# Side-chain swaps in a minibinder for a mycobacterial zinc ribbon protein

The starting design is an 89-residue minibinder that lays its first two helices against a zinc ribbon domain-containing protein from Mycobacteriaceae. Nothing here is measured: the structures and all effects on binding are a prediction model's estimates, presumably sensible ones.

Target sequence: MALIACPECKKQVSDKAPTCPACGVPILRESKVVVYGYTQQFAINPKVQVFWNGAPVGSVKKGDCISFDIKADGEISFKSSMRKASLRVHTGRVTNIKISWDRITGKMIPRIVDVVTPGA

Starting design: QSLRQLRRDLQFEANNLYRYVDEAEREPSDDEEIEDLIEEFRQLLRVLERLMNMPDISDSFRAFARYQYRRARILFNRLLRLRRRRQQQ

This is the structural model for those sequences.
Amino acid sequence: MALIACPECKKQVSDKAPTCPACGVPILRESKVVVYGYTQQFAINPKVQVFWNGAPVGSVKKGDCISFDIKADGEISFKSSMRKASLRVHTGRVTNIKISWDRITGKMIPRIVDVVTPGA
Amino acid sequence: QSLRQLRRDLQFEANNLYRYVDEAEREPSDDEEIEDLIEEFRQLLRVLERLMNMPDISDSFRAFARYQYRRARILFNRLLRLRRRRQQQ
């Protein structure tokens, strides 16, 4: 167990505490986004570029995944050539997103497939 | 049934790429989007070239591959011209 400063009141709190005992603000574990690439079979397998609040965080290929930590609510966005999509993501949880391709329109469809919320 | 699925996949994927060329020409696009699209066309052309030279496939499948290759080449050249114009700006 390590001590950290509360992000609101700056008092020392356990990094495992769910809330700050001094001010009541949640003490969040590092929140994470996990992006799973598409698993559909296609002849051409483009990669998908991933952005957090407009800043690049990496790319994901078919059958692969990437993850990154977040510190606040924000927007994850995806680009693959001319296709773009975005989702709102909330901190305080692990958000699992799966990318797929719409076989009728060809659009890139990111979907939140699981959310793990550590203790409330 | 693998070649039938490949034909369906190629037709779907090629039609999307052809539409994207029209979109890139109509709307301002960043250079990364154009480079990604060029790379996807290279992959498409490589697959189609392999198929149209493949032994022991039906005449219908070979004709499909040749048709798509010719169309993809035309659109690929349009993309290269679009890239050149943007690099001159």

On binder helix 1, D9 forms a salt bridge with target R103, and F12 lies against target R103 and I104. Binder L10 and E13 meet the target loop around A43, while binder Y20 and A24 rest on target M82. Binder D30, between the helices, pairs with target K79. Helix 2 presents the acidic E32, E33, D36 and E40 to a surface that includes target Q49, K79, S81 and K84, and its Q43 and L44 touch target I44.

Every swap is made in the binder. Each variant is compared with the parent sequence, meaning the best design up to that point.

## 1. V47->I

Q: What comes of V47->I, which adds a carbon to a branched side chain in helix 2?

A: The swap is favored by the calculation. Valine only grazes target A43, whereas isoleucine settles against it, probably closing a small nonpolar gap. The variant comes out ahead even though binder E33 loses its salt bridge to target K79, and it becomes the parent sequence.

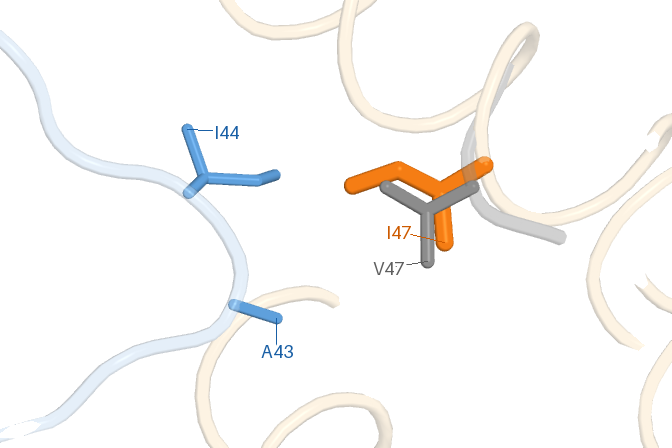
V47->I beside target A43 and I44, with the old side chain gray, the new one orange and target residues blue. These views use one predicted model apiece and draw its polar contacts as dashes; a bond that most other predictions lack is treated as absent in the text.

## 2. F12->M

Q: How does F12->M fare, exchanging a ring in helix 1 for a flexible chain?

A: It is predicted to be advantageous. Phenylalanine lies against target R103, I104 and G106; methionine keeps G106 and trades the others for target F42 and T105. Its flexibility may let the helix seat better, since binder D9 now meets target F42, binder E13 reaches target I44, and binder N16 hydrogen-bonds to the backbone of target T105. Some contacts go, including the hydrogen bond from binder Y20 to target R83. The parent sequence now carries V47->I/F12->M.

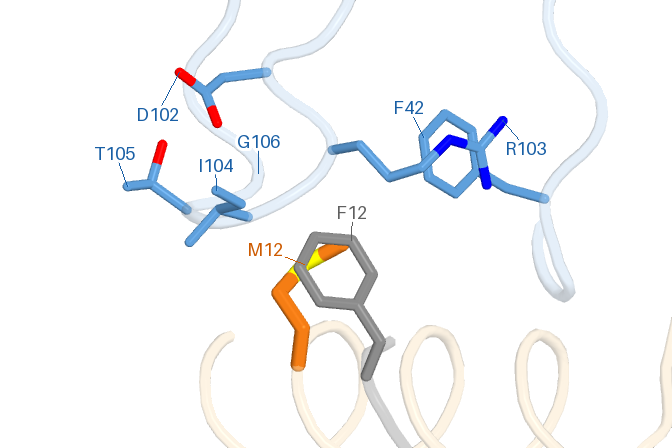
F12->M with target F42 and the stretch from D102 to G106.

## 3. Q43->E

Q: What happens when Q43->E turns an amide in helix 2 into an acid?

A: The calculation strongly disfavors it. Both side chains touch target I44, but only glutamine hydrogen-bonds to the backbone of target N45. Glutamate has nearly the same shape and no amide hydrogen to donate, which may explain the loss. The salt bridge from binder D36 to target K47 also disappears. Q43 stays.

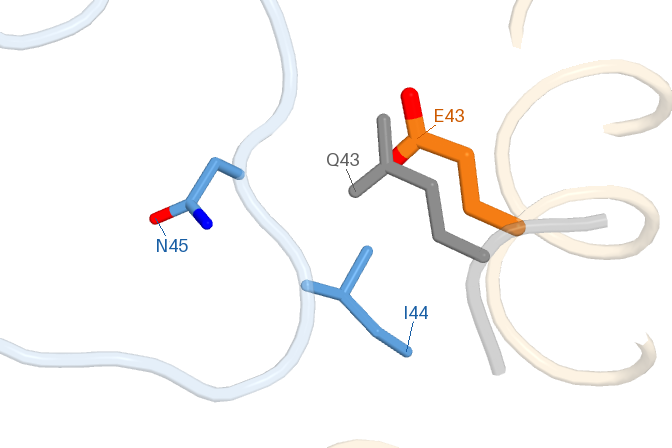
Q43->E next to target I44 and N45.

## 4. M12->T

Q: What does M12->T do, placing a short, branched residue in helix 1?

A: This swap is predicted to be very damaging. Threonine merely brushes target R103 and I104, apparently too short to span target F42, T105 and G106 as methionine does. The contacts that binder D9, E13 and N16 gained with methionine are lost too, so the parent sequence keeps M12.

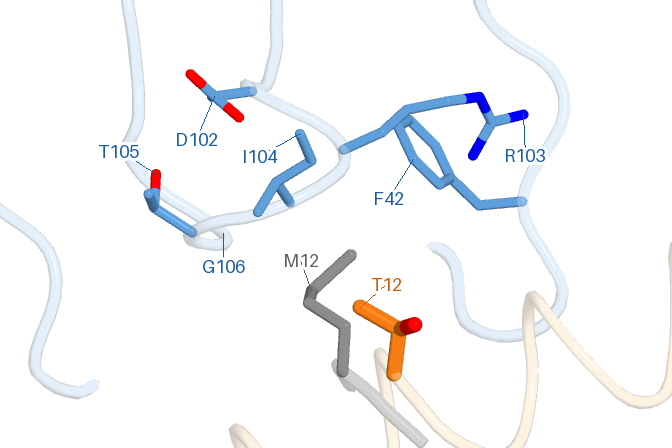
M12->T amid target F42, R103, I104, T105 and G106.

## 5. D9->N

Q: How does the design respond to D9->N, which removes a charge from helix 1?

A: The variant is heavily disfavored by the calculation. Aspartate sits against target F42 and forms a salt bridge with target R103, while asparagine only skims these residues and target Q41. Binder M12 also lets go of target T105 and G106, suggesting that the charge pair helps position this end of the helix. D9 is retained.

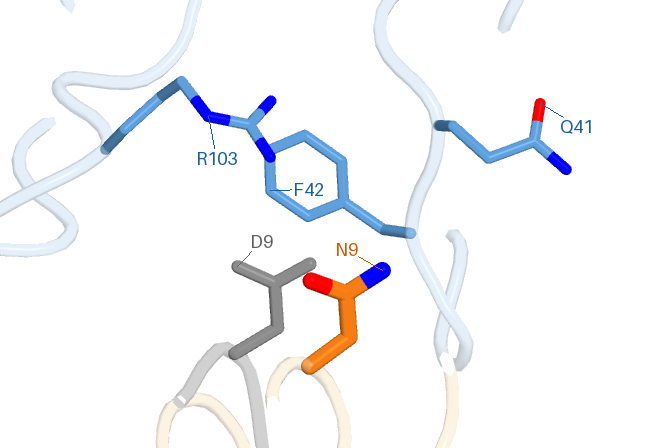
D9->N near target Q41, F42 and R103.

## 6. E40->G

Q: What follows from E40->G, which deletes a side chain from helix 2?

A: Severe damage is predicted. Glutamate leans on target I44 and P46, hydrogen-bonds to target S81 and pairs with target R83. Glycine keeps only a faint touch on I44, and it also tends to destabilize helices. Binder E23 takes up a salt bridge with target R83, but binder R19 comes close to that same positive charge. The swap is discarded.

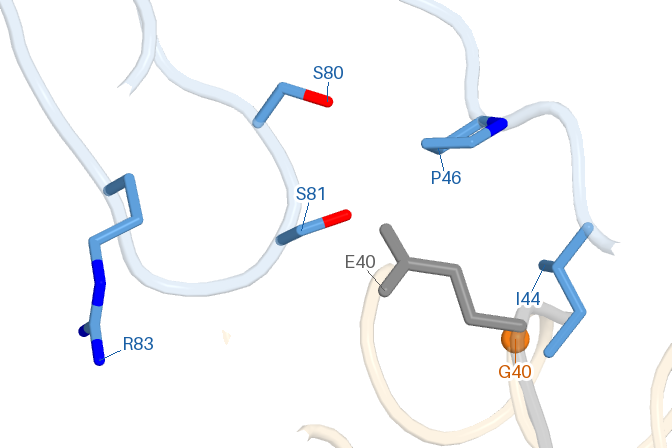
E40->G with target I44, P46, S80, S81 and R83.

## 7. N16->H

Q: What is the effect of N16->H, a larger polar residue in helix 1?

A: It is strongly disfavored by the calculation. Asparagine hydrogen-bonds to the backbone of target T105. Histidine instead bonds to the backbone at target R103, I104 and G106 and rests against T105 and G106. That looks richer, but binder D9 and M12 both leave target F42, and M12 leaves T105. The new bonds seem to come at the expense of the helix's seating. N16 remains.

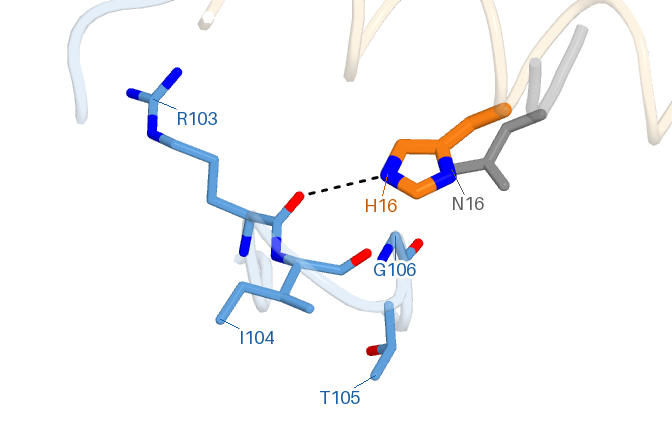
N16->H along the target segment from R103 to G106.

## 8. M12->N

Q: Where does M12->N, a small amide in helix 1, leave the design?

A: The prediction is that it does considerable damage. Asparagine contacts target I104 in place of F42, T105 and G106, and binder E13 and L17 come away from target I44. New backbone hydrogen bonds from binder N16 and R19 do not compensate. Together with phenylalanine and threonine, this suggests that position 12 suits a long, pliable, nonpolar chain. Methionine stays.

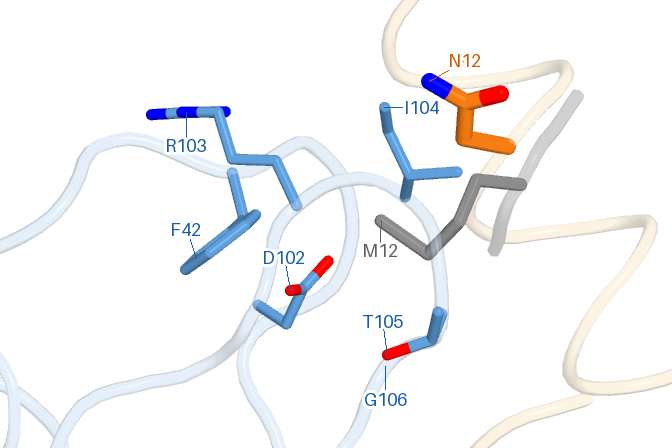
M12->N shown with target F42 and D102 through G106.

## 9. A24->S

Q: What results when A24->S adds a hydroxyl to helix 1?

A: The calculation disfavors it by a wide margin. Alanine rests on target M82, but serine holds no consistent contact with the target, and binder Q43 slips off target I44. A hydroxyl is plausibly a poor partner for methionine's nonpolar side chain, though the contacts only partly explain so large an effect. A24 is kept.

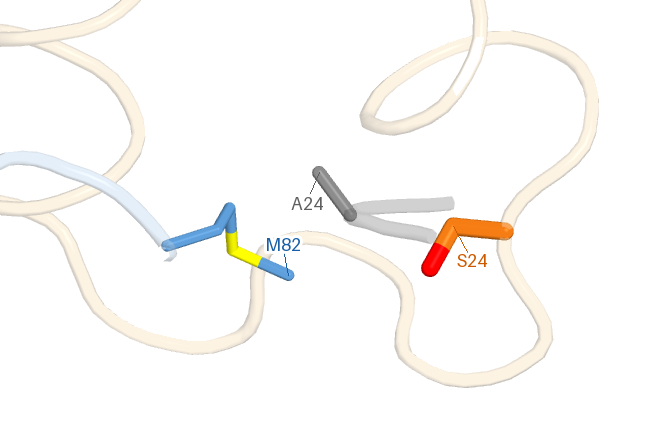
A24->S near target M82, with the old binder laid onto the new pose.

## 10. L44->M

Q: How does L44->M, an unbranched replacement in helix 2, compare with the parent sequence?

A: It is predicted to be tolerated, with essentially no change. Leucine just reaches target I44, and methionine makes fuller contact. Binder E33 also gains a salt bridge with target K84, but that pair appears in many disfavored variants too and is a poor guide to the outcome. The parent sequence keeps leucine.

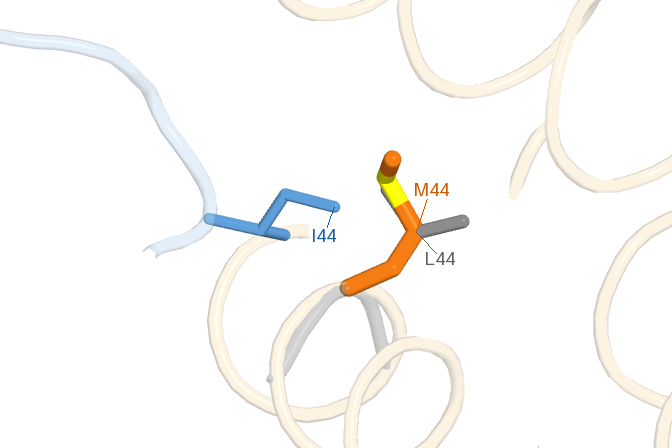
Binder L44->M beside target I44.

## 11. Q43->L

Q: What does the calculation make of Q43->L, a nonpolar residue in helix 2?

A: It judges the swap highly damaging. Leucine preserves the contact with target I44 but cannot hydrogen-bond to the backbone of target N45, and binder D9 and M12 lose target F42. Glutamate and leucine differ greatly yet forfeit the same bond, pointing to glutamine's amide as the useful feature. The swap is dropped.

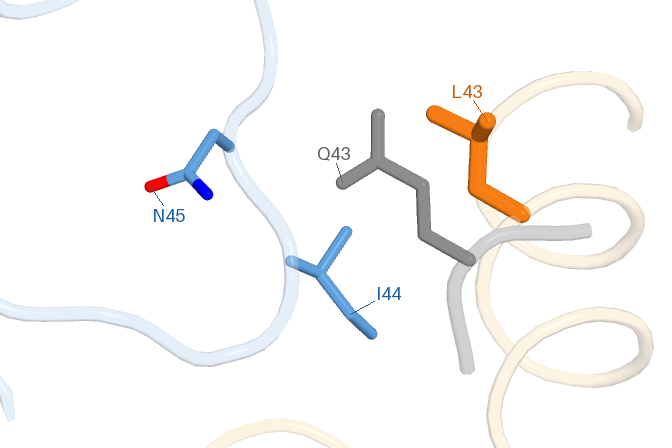
Q43->L against target I44 and N45.

## 12. E40->D

Q: What happens when E40->D shortens an acid in helix 2 by one carbon?

A: The swap is disfavored, though the calculation penalizes it less than glycine. Aspartate still touches target I44 and hydrogen-bonds to target S81, but misses target P46 and the salt bridge with target R83. Binder E33 and D36 also lose contact with target M82 and S81, respectively. The charge evidently needs glutamate's reach, and E40 stays.

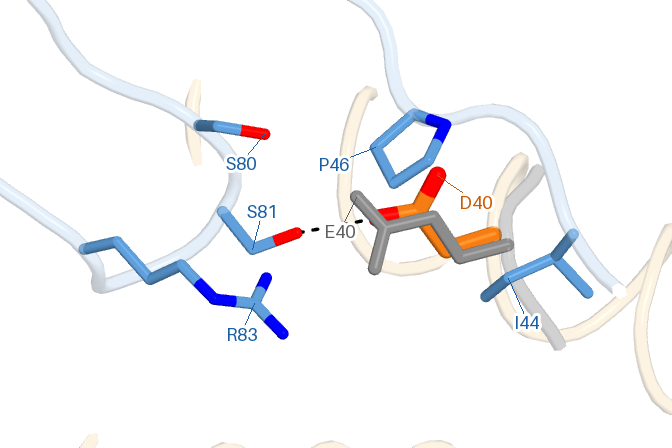
E40->D among target I44, P46, S80, S81 and R83.

## 13. E23->Q

Q: What comes of neutralizing an acid in helix 1 with E23->Q?

A: The variant is predicted to be tolerated, about level with the parent sequence. Glutamine lies against target M82, which glutamate only brushes, while binder D36 loses its hydrogen bond to target Q49. These changes may offset each other, and the charge at position 23 seems dispensable. The swap is not carried forward.

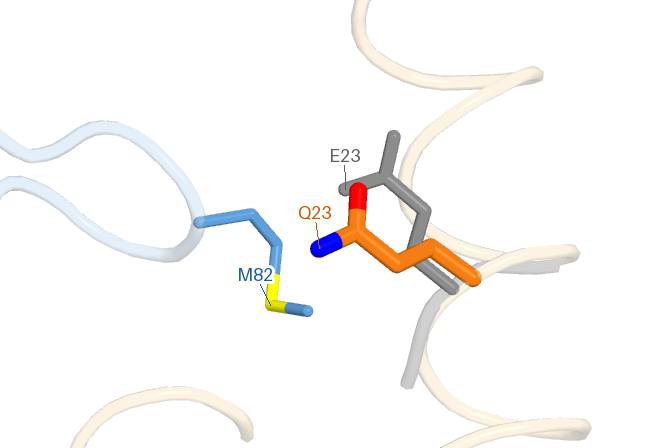
E23->Q next to target M82.

## 14. L44->F

Q: How does the design take L44->F, an aromatic ring in helix 2?

A: A large penalty is predicted. Phenylalanine makes closer contact with target I44 than leucine does, but binder E13 loses target F42 and binder D36 loses its salt bridge to target K47. Since methionine reaches I44 harmlessly, the ring's rigid bulk is the likely problem. L44 remains.

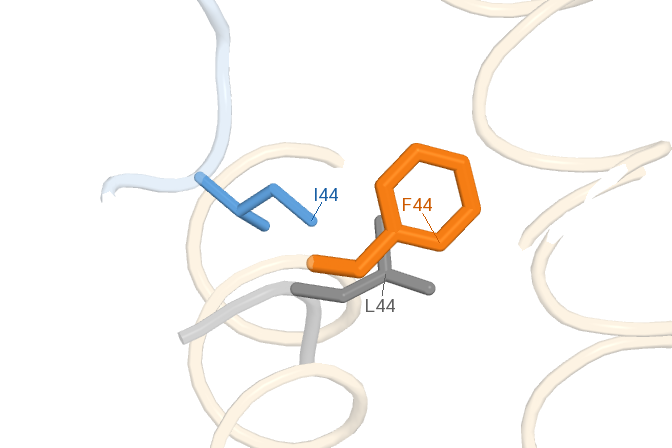
Binder L44->F beside target I44.

## 15. L6->A

Q: What is the result of trimming a side chain early in helix 1 with L6->A?

A: The calculation weighs heavily against it. Leucine only grazes target A43, and alanine has no lasting target contact. The wider changes are larger: binder L10 leaves target A43, and binder D9 and M12 leave target F42, while binder R19 and Y20 find new backbone hydrogen bonds. Leucine may support its neighbors' placement, and it is kept.

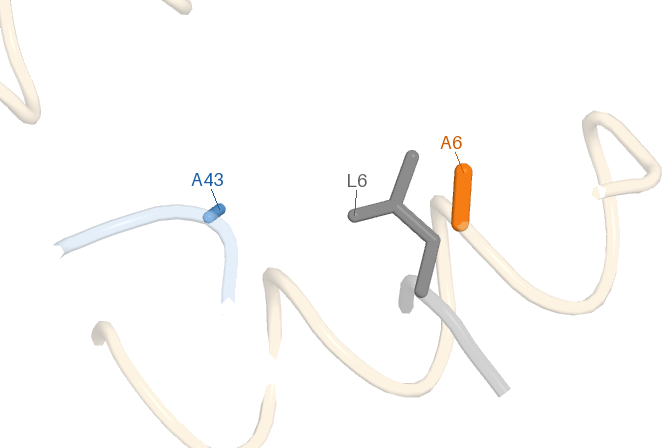
L6->A near target A43.

## 16. E40->L

Q: What does E40->L do, putting hydrocarbon in place of an acid in helix 2?

A: It is predicted to be severely damaging. Leucine covers target I44 and P46 as glutamate does, but offers nothing polar to target S81 or R83. Aspartate, which keeps the charge and the S81 bond, suffers less than either leucine or glycine, so the polar tip appears to matter most. The parent sequence is unchanged.

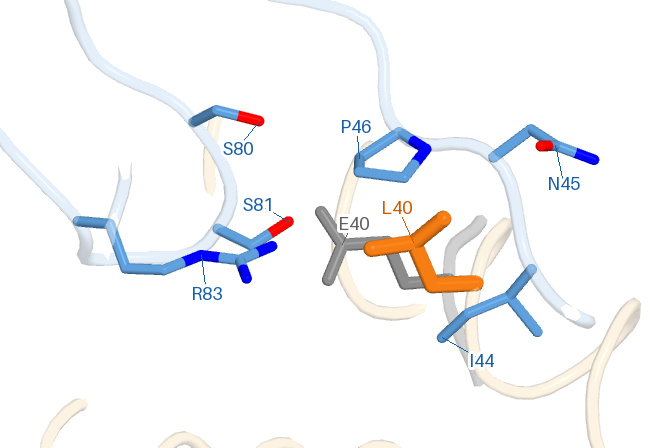
E40->L with target I44, N45, P46, S80, S81 and R83.

## 17. E32->N

Q: How does E32->N, a shorter, neutral residue early in helix 2, turn out?

A: The calculation is indifferent to it. Glutamate touches and hydrogen-bonds to target Q49, whereas asparagine makes no dependable target contact. That bond therefore seems to contribute little, perhaps because binder D36 also engages Q49. With nothing gained, E32 stays.

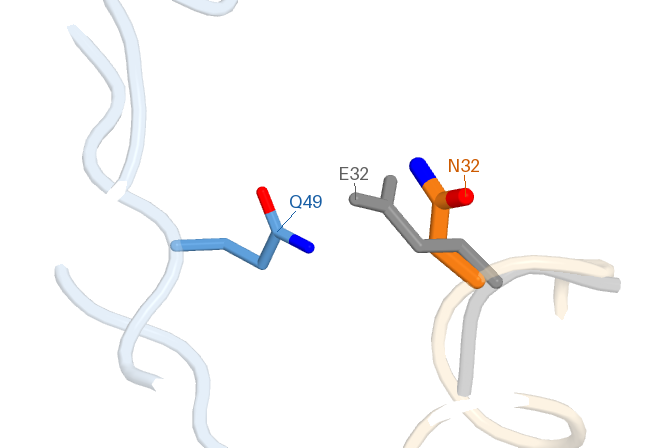
E32->N near target Q49.

## 18. D36->Y

Q: What follows when D36->Y replaces a small acid in helix 2 with a large ring?

A: The swap is strongly disfavored, and the calculation cannot place the binder reliably. Aspartate pairs with target K47, hydrogen-bonds to target Q49 and sits against target S81. Tyrosine removes the charge and may crowd this polar site, but its contacts cannot be read from so uncertain a structure. D36 is retained.

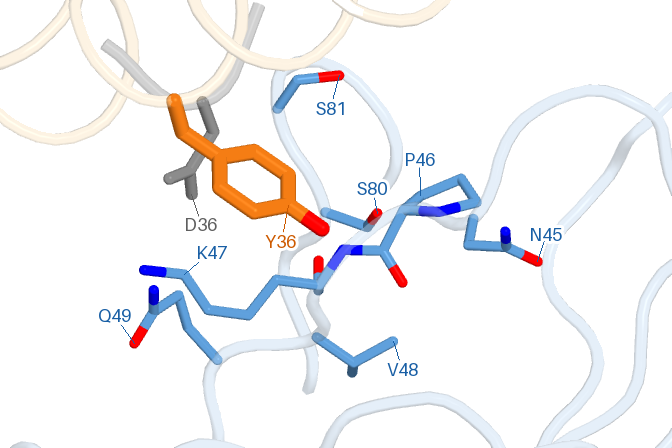
D36->Y, with the variant laid onto the earlier design's pose, near target K47, Q49 and S81.

## 19. L6->N

Q: What is the effect of L6->N, a polar amide early in helix 1?

A: This variant is predicted to be very damaging. Asparagine loses leucine's light touch on target A43. As with alanine, binder L10 leaves A43 and binder D9 and M12 leave target F42. The shared pattern suggests that leucine's nonpolar bulk steadies this end of the interface. The swap is not adopted.

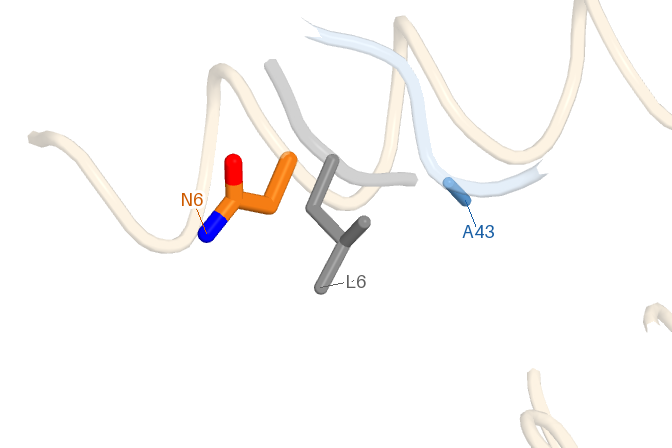
L6->N beside target A43.

## What this target wants from a binder

The best design overall is V47->I/F12->M. The calculation strongly favors it over the start and models its interface with confidence.

Final design: QSLRQLRRDLQMEANNLYRYVDEAEREPSDDEEIEDLIEEFRQLLRILERLMNMPDISDSFRAFARYQYRRARILFNRLLRLRRRRQQQ

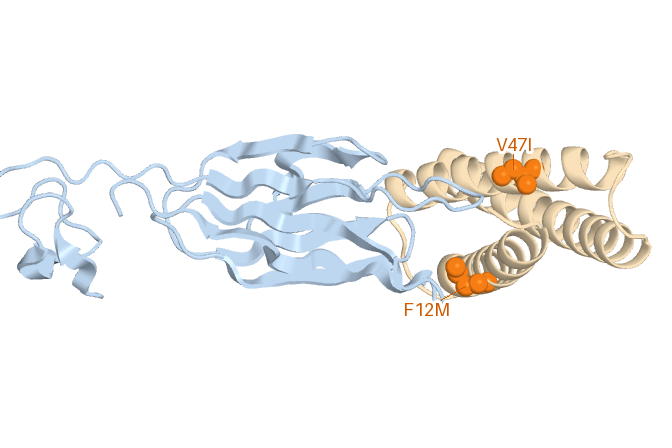
The whole final complex, with the target pale blue, the binder pale orange and the side chains that differ from the start as orange spheres.

The predictions favor a close nonpolar fit around target F42, A43 and I44. Binder position 12 does best with flexible methionine, spanning target F42, T105 and G106, and position 47 prefers isoleucine to valine against target A43. Leucine at binder position 6 appears to support this patch, while alanine at binder position 24 suits target M82. Binder L10, E13, L17, Y20 and L37 also line the interface but are untested.

The favored polar residues have specific partners. Binder D9, D36 and E40 supply acids for target R103, K47 and R83, respectively, with glutamate's full length preferred at position 40. The amides of binder N16 and Q43 bond to the target backbone at T105 and N45. There is more latitude at binder positions 23, 32 and 44, which tolerate glutamine, asparagine and methionine, respectively.

The predictions argue against removing those paired charges, replacing the amides, putting short or polar residues at binder positions 6 and 12, adding a hydroxyl at 24, or introducing rings at 16, 36 or 44. A new contact is no assurance of better predicted binding, especially when it displaces the fit around target F42.